The target is an alpha fucosidase A-like C-terminal domain-containing protein from Microbacteriaceae.

Target sequence, possibly a single domain of the protein: MLLGSDDETLTVLPALPSVWARGAVTGLRARGGLVVDRLEWSPGRASLTVRRVPGAEWLVPADGTRLRTPRDAVPRVDGREVSGGLAIGTEPVRVDVEWRD

Starting nanobody, numbered sequentially along the chain: QVQLVESGGGLVQAGGSLRLSCAASGRTFSSFGVGWFRQAQGKEREFVATIYWSGGRTYYTNSVKGRFTISRDDATNTVYLQMNSLKPEDTAIYYCAAATAIPLDEYDDASWYNYWGQGTQVTVSS

Co-folded model of the target and the binder:
């Protein structure tokens, strides 16, 4: 499982097989109208671009979207660390994660 | 590529009311969370209010709660700040700002707002 989601959570690489040390996928759909246009990963790193589809703005959760990451690493959104819920609109935002193996 | 234009500022007596408007061009406000910030002469810019995307969750700085109301009208692509019971300490340049994403515990941090208007002056006389 490369991406998990529920109404309030987006989980990055929740069940990455060890033999898939690096890779990329495009066009992942998530709950609440979220789209991950691209998810890339390599050892200890992941990068994704996420947006809400146009017309789904009313689905922004009241407490935002929590990003769950490998080893509970703190994600960076457009270069800034975010430790709580993130309200995401229809413009793409970049999320980067680094962790220690 | 989105431009924000504030209007509705002016001179008003203490106790009076003003309604500020922020109009967007280039893109729709439905794509953004929108906030109002203000800067009094000689002071740092401070957060006033923000309104999230559709669903309309709002936040206010303590000094304006109960007096100011932020609202959005996505059909006219406009965000408003209704300011009632104005006080001389509300005198400032008011800025409209838009954000593509906002962490919920940092809605008052101006650095998350990507686009800014040029501001409109509000002066409250005693």
């Amino acid at each position: 499982m490369l991406l998990g989601s529920d109404d309030e959570t987006l989980t990055v690489l929740p069940a990455l097989p060890s033999v898939w040390a690096r890779g990329a996928v495009t066009g992942l759909r998530a709950r609440g109208g979220l789209v991950v246009d691209r998810l890339e990963w390599s050892p200890g790193r992941a990068s994704l671009t996420v947006r809400r589809v146009p017309g789904a703005e009313w689905l922004v959760p009241a407490d935002g979207t929590r990003l769950r990451t490998p080893r509970d690493a703190v994600p960076r959104v457009d270069g800034r660390e975010v430790s709580g819920g993130l309200a995401i609109g229809t413009e793409p935002v970049r999320v980067d994660v680094e962790w220690r193996d | 590529q989105v431009q924000l234009v504030e209007s509705g500022g002016g001179l008003v007596q203490a106790g009076g009311s003003l309604r500020l408007s922020c109009a967007a061009s280039g893109r729709t406000f439905s794509s953004f969370g929108v906030g109002w910030f203000r800067q009094a002469q000689g002071k740092e810019r401070e957060f006033v209010a923000t309104i999230y995307w559709s669903g309309g969750r709002t936040y206010y700085t303590n000094s304006v709660k109960g007096r100011f109301t932020i609202s959005r009208d996505d059909a006219t692509n406009t965000v408003y700040l209704q300011m009632n019971s104005l006080k001389p300490e509300d005198t400032a340049i008011y800025y409209c700002a838009a954000a593509t994403a906002i962490p919920l515990d940092e809605y008052d941090d101006a650095s998350w707002y990507n686009y800014w208007g040029q501001g409109t002056q509000v002066t409250v006389s005693s």

Nothing here has been measured, and all structures and effects on binding are a model's predictions.

The first variant, Y52F+W112E, is predicted to weaken binding severely. In the starting nanobody, Tyr52 rests on the target's Ala87, while Trp112 in CDR3 lies across its Val77, Arg80 and Val82. The variant cannot be placed reliably, so its contacts are unknown. A carboxylate might suit the arginine but sit poorly beside the valines, although the lost tyrosine hydroxyl could also be responsible. The starting design remains the incumbent.

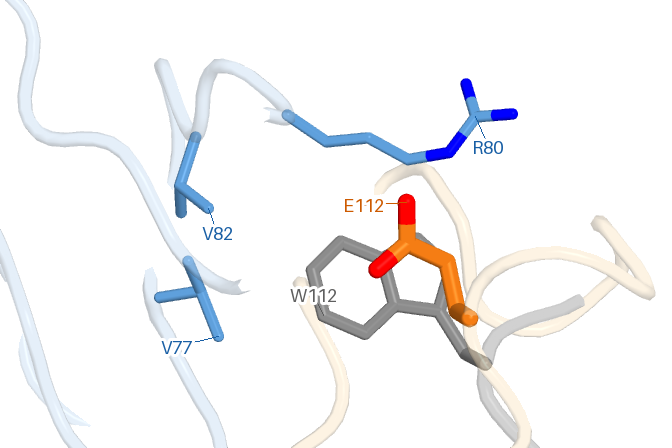
W112E beside target Val77, Arg80 and Val82, with the old side chain in gray, the new one in orange and target residues in blue. Each close-up shows one of several predicted models, with close polar atoms joined by dashes; a bond that most other predictions lack is treated as absent in the text.

W112S is predicted to be tolerated, with no clear gain or loss. Serine gives up the indole's packing and instead hydrogen-bonds to target Arg80, while the binder's Leu104 settles against target Gly84 and Gly85. These new contacts may compensate for the missing ring, but the incumbent keeps its tryptophan.

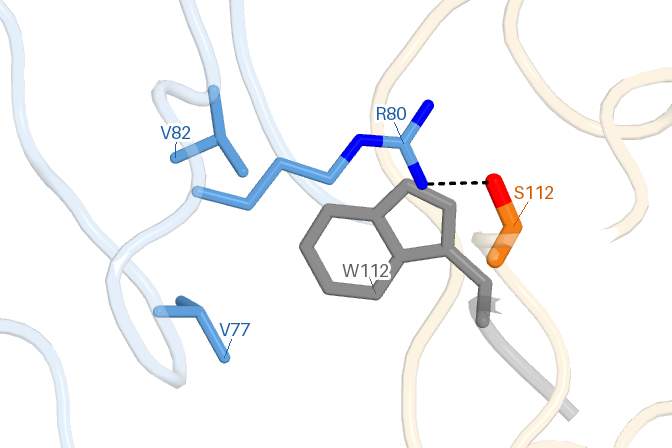
W112S with target Val77, Arg80 and Val82.

W53S+I102F is expected to reduce affinity and is dropped. The binder's Trp53 covers target Ala87 and Gly89, whereas Ser53 finds no lasting partner. Phe102 retains the main-chain hydrogen bond that Ile102 makes with target Ala87. Elsewhere, binder Ser31 gains packing against target Thr90, and binder Ala101 loses it against Leu86. Removing a broad ring from a surface of small residues is a plausible cost, though the mutations are not separated.

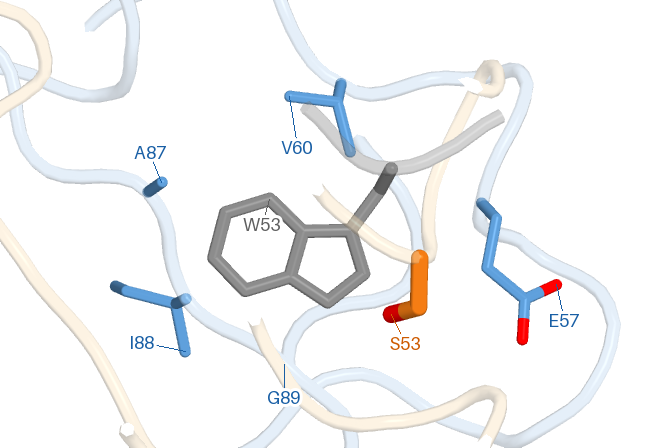
W53S with target Val60, Ala87 and Gly89.

A101S is computed to be unfavorable, so the alanine stays. Its methyl group sits against target Leu86 in the incumbent, and the serine variant yields no dependable complex. A small hydroxyl may lose its water there without finding a hydrogen-bond partner, but there is no trustworthy geometry to confirm it.

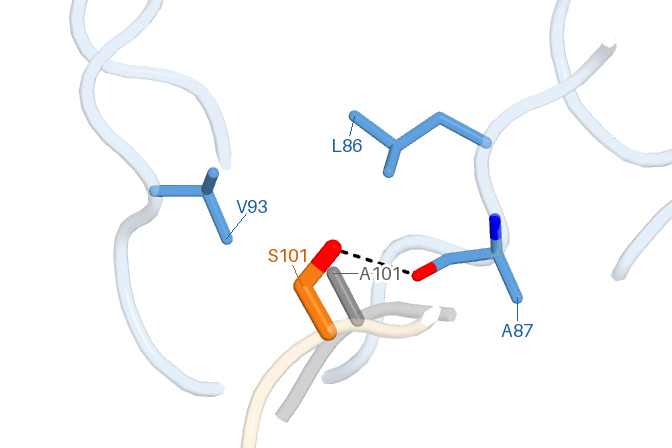
A101S near target Leu86, Ala87 and Val93.

The CDR1 pair R27P+S30D scores below the incumbent and is set aside. Binder Arg27 lies along target Glu91 and forms a salt bridge with it, while Ser30 only grazes target Glu57. The variant's placement is uncertain. Proline removes a positive charge and restricts the loop, and aspartate brings a negative charge near a glutamate, so either could hurt.

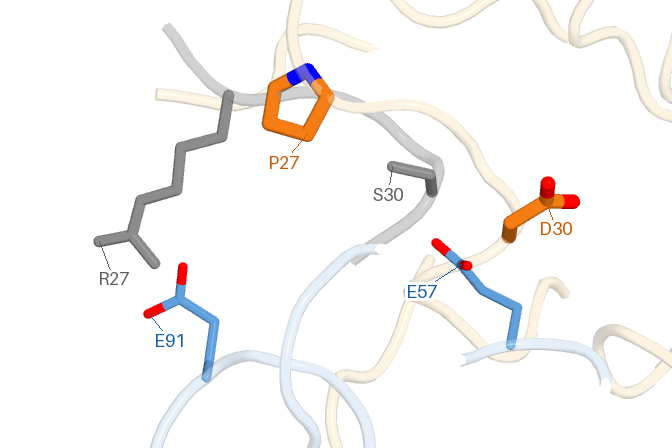
R27P and S30D with target Glu57 and Glu91.

S54I is predicted to be damaging and is not kept. Ser54 in CDR2 sits at the fringe of target Glu57 and Trp58, and isoleucine reaches far enough to lean on the tryptophan. That added contact does not explain the loss. Perhaps a branched, nonpolar side chain fits this part of the loop poorly.

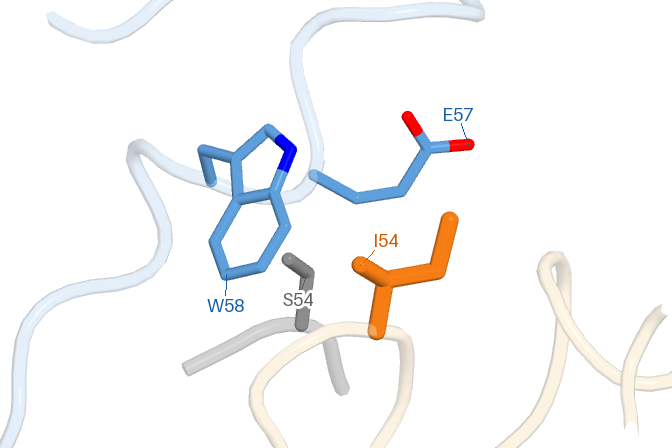
S54I next to target Glu57 and Trp58.

With I102W, binding is predicted to weaken, and Ile102 is retained. Both residues make the same backbone hydrogen bond to target Ala87, so the contacts offer no clear cause. The indole gains no packing in return for its size and may be awkward to accommodate.

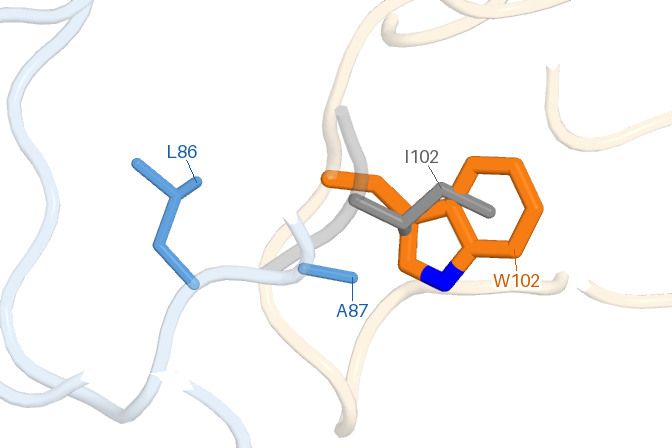
I102W alongside target Leu86 and Ala87.

S30K+E106A scores about level with the incumbent and does not replace it. Lys30 reaches target Glu57 and lies against it, though without a salt bridge, while Ala106 forfeits the salt bridge from Glu106 to target Arg80. A gain and a loss may cancel, or neither may matter much.

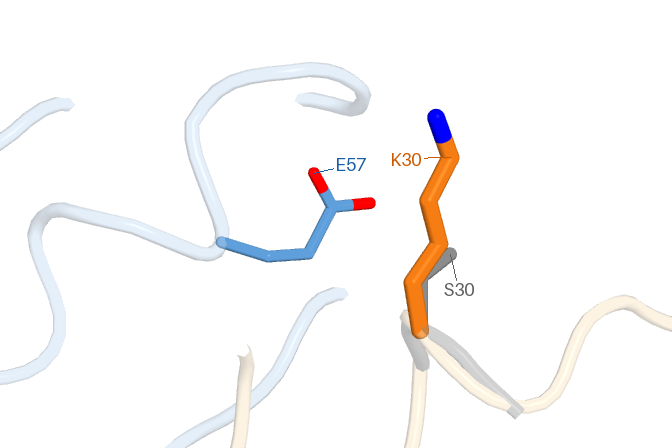
S30K beside target Glu57.

T100R is expected to enhance affinity. Thr100 in CDR3 pairs its backbone with target Gly89 and rests against Glu91. Arginine preserves both interactions, then extends to form a salt bridge with target Asp78 and a hydrogen bond to the backbone of Pro92. Its length and positive guanidinium appear well matched to this acidic region, and as the only mutation it takes the credit. This variant becomes the incumbent.

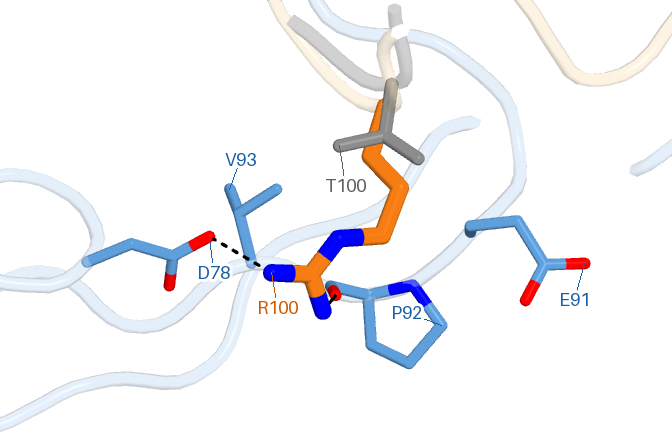
T100R among target Asp78, Glu91, Pro92 and Val93.

W112Q is computed to be strongly unfavorable and is discarded. It removes the ring that covers target Val77, Arg80 and Val82, and no reliable binding mode emerges. Lost packing cannot be the whole explanation, since serine was tolerated here in the starting design. The longer polar side chain may be unable to compensate as serine did, which would also fit the variant carrying glutamate.

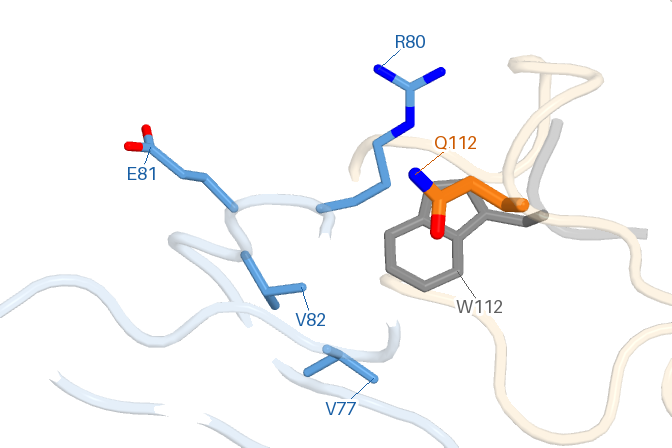
W112Q with target Val77, Arg80, Glu81 and Val82.

S54G+R100S is predicted to weaken binding, leaving the incumbent in place. Gly54, like serine, only brushes target Glu57 and Trp58. Ser100 holds on to target Gly89 and Glu91 but loses the links to Asp78 and Pro92, and binder Trp53 slips off target Val60. Undoing the interactions that arginine introduced is the likeliest cause, though a more flexible CDR2 could contribute.

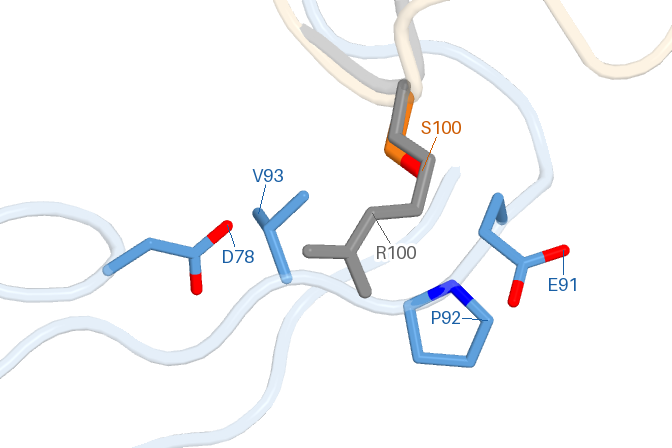
R100S among target Asp78, Glu91, Pro92 and Val93.

I102Y+L104I is predicted to be advantageous, and both mutations are carried forward. Tyr102 keeps the backbone bond to target Ala87 and now also packs against that residue. Ile104 does what leucine did, contacting target Asp63 and Gly64 and pairing its backbone with Gly85. In CDR2, Tyr52 gains contact with target Val60 and Pro61, including a hydrogen bond to the proline's backbone, while binder Ala101 eases away from target Leu86. Tyrosine thus finds packing that neither phenylalanine nor tryptophan showed at 102 and may help seat CDR2, but its share cannot be separated from that of Ile104.

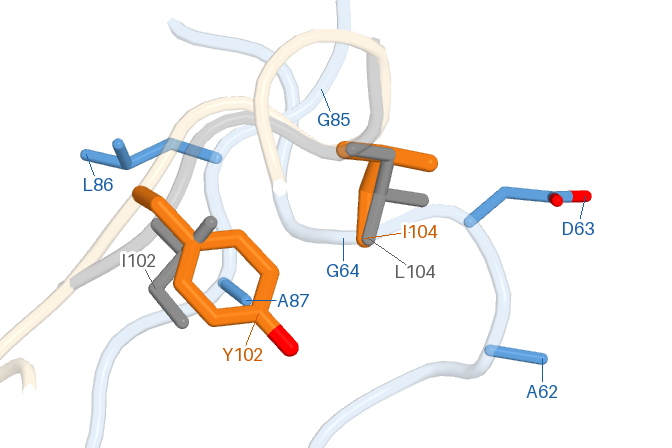
I102Y and L104I with target Asp63, Gly64, Gly85, Leu86 and Ala87.

F32M+R57K scores far below the new incumbent and is dropped. Binder Phe32 presses on target Glu91 and Arg57 on target Ala62, whereas methionine and lysine hardly reach those partners. Binder Tyr52 also loses its hold on target Val60 and Pro61. New packing of Ser31 on target Thr90 and Trp53 on target Ile88 evidently does not make up for it. Both mutations look conservative, yet each replaces a flat group with a flexible chain, suggesting that shape matters at one or both sites.

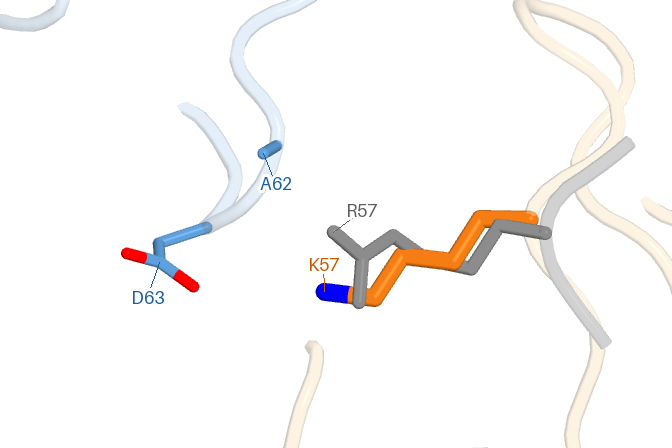
R57K near target Ala62 and Asp63.

S111A is computed to be roughly neutral and is not adopted. Binder Ser111 hydrogen-bonds to target Arg80 through both its backbone and its hydroxyl, while alanine makes only glancing contact. Those bonds seem to add little, perhaps because water competes for them.

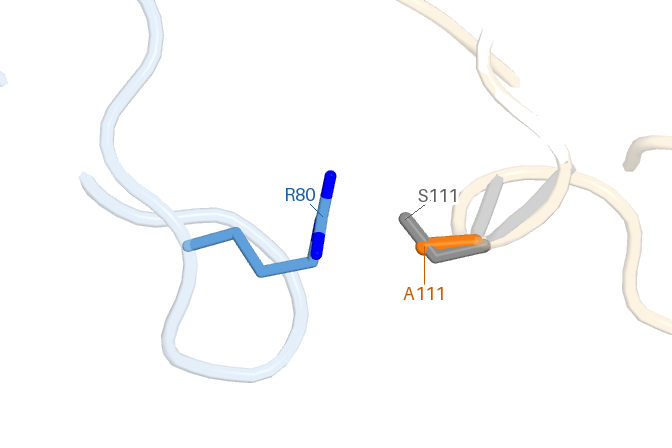
S111A beside target Arg80.

R27N+S111G is predicted to strengthen binding and becomes the incumbent. Asn27 replaces the arginine's salt bridge and packing at target Glu91 with a hydrogen bond. That glutamate also gains hydrogen bonds from the backbone of binder Gln1 and from binder Tyr115, which lies against it. Gly111 retains the backbone bond to target Arg80, although the hydroxyl's bond and the salt bridge from binder Glu106 are gone. The shorter residue at 27 may let other groups gather around Glu91, or glycine may relax CDR3; neither mutation is tested alone.

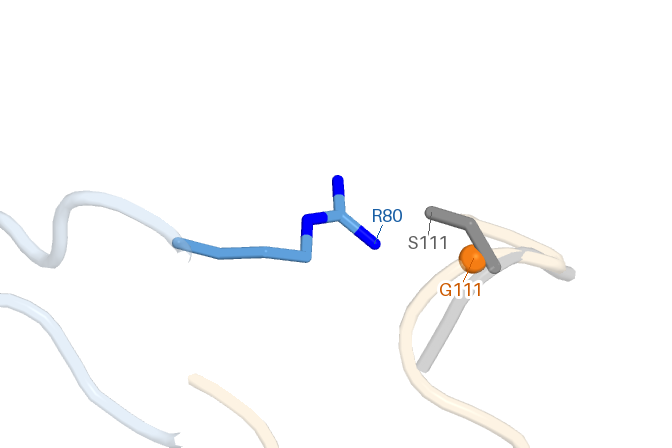
S111G beside target Arg80.

S54N+A101Y is expected to leave affinity about unchanged, so the incumbent stands. Asn54 stays against target Trp58 but lacks the bond that Ser54 now makes to the backbone of target Glu57. Where Ala101 makes only faint contacts, Tyr101 spreads over target Val77, Asp78, Pro92 and Val93 and hydrogen-bonds to Asp78. Binder Ile104 and Trp112 add packing on target Gly85 and Asp78, respectively, and Glu106 regains its salt bridge. However, binder Arg100 loses its bonds to target Asp78 and Gly89, and Gln1 its bond to Glu91. The tyrosine seems to compete with Arg100 for the same patch, exchanging one set of interactions for another.

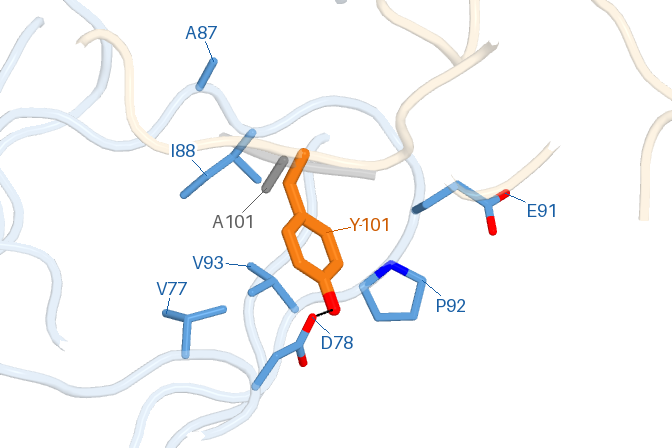
A101Y among target Val77, Asp78, Pro92 and Val93.

The best design overall carries R27N+T100R+I102Y+L104I+S111G. It is predicted to bind far better than the starting nanobody, and its interface is modelled with confidence.

Final sequence: QVQLVESGGGLVQAGGSLRLSCAASGNTFSSFGVGWFRQAQGKEREFVATIYWSGGRTYYTNSVKGRFTISRDDATNTVYLQMNSLKPEDTAIYYCAAARAYPIDEYDDAGWYNYWGQGTQVTVSS

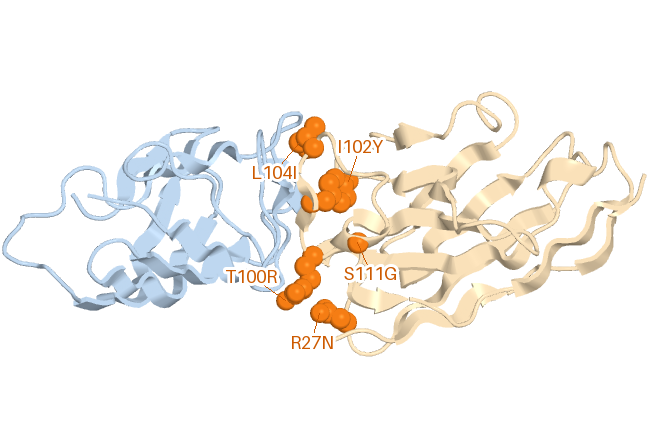
The whole final complex, with the target in pale blue, the binder in pale orange and side chains that differ from the start as orange spheres.

The predictions favor a binder whose CDR3 backbone, at positions 100, 102 and 104, pairs with target Gly89, Ala87 and Gly85, with Pro103 resting on target Val82 and Leu86. The clearest side-chain preference is a long, positive arginine at 100, bridging target Asp78 and Glu91. Tyr102 with Ile104 is favored as a pair, as is Asn27 with Gly111. In the preferred model, binder Gln1, Asn27, Phe32 and Tyr115 surround target Glu91, while the flat side chains of Tyr52, Trp53 and Arg57 cover the target's Val60 to Ala62, Ala87 and Gly89. Binder Asp109 and Trp112 engage target Arg80, where side-chain bonds from 106 and 111 appear dispensable.

The predictions disfavor glutamine at binder position 112, although serine is tolerated there, along with isoleucine at 54, serine at 101 and tryptophan at 102. With less certainty, since the evidence comes from paired mutations, they also argue against glutamate at 112, proline at 27 with aspartate at 30, shrinking Trp53 or Arg100, and replacing Phe32 and Arg57 with more flexible look-alikes. Added contacts appear most useful when they leave the backbone pairing and the reach of Arg100 intact.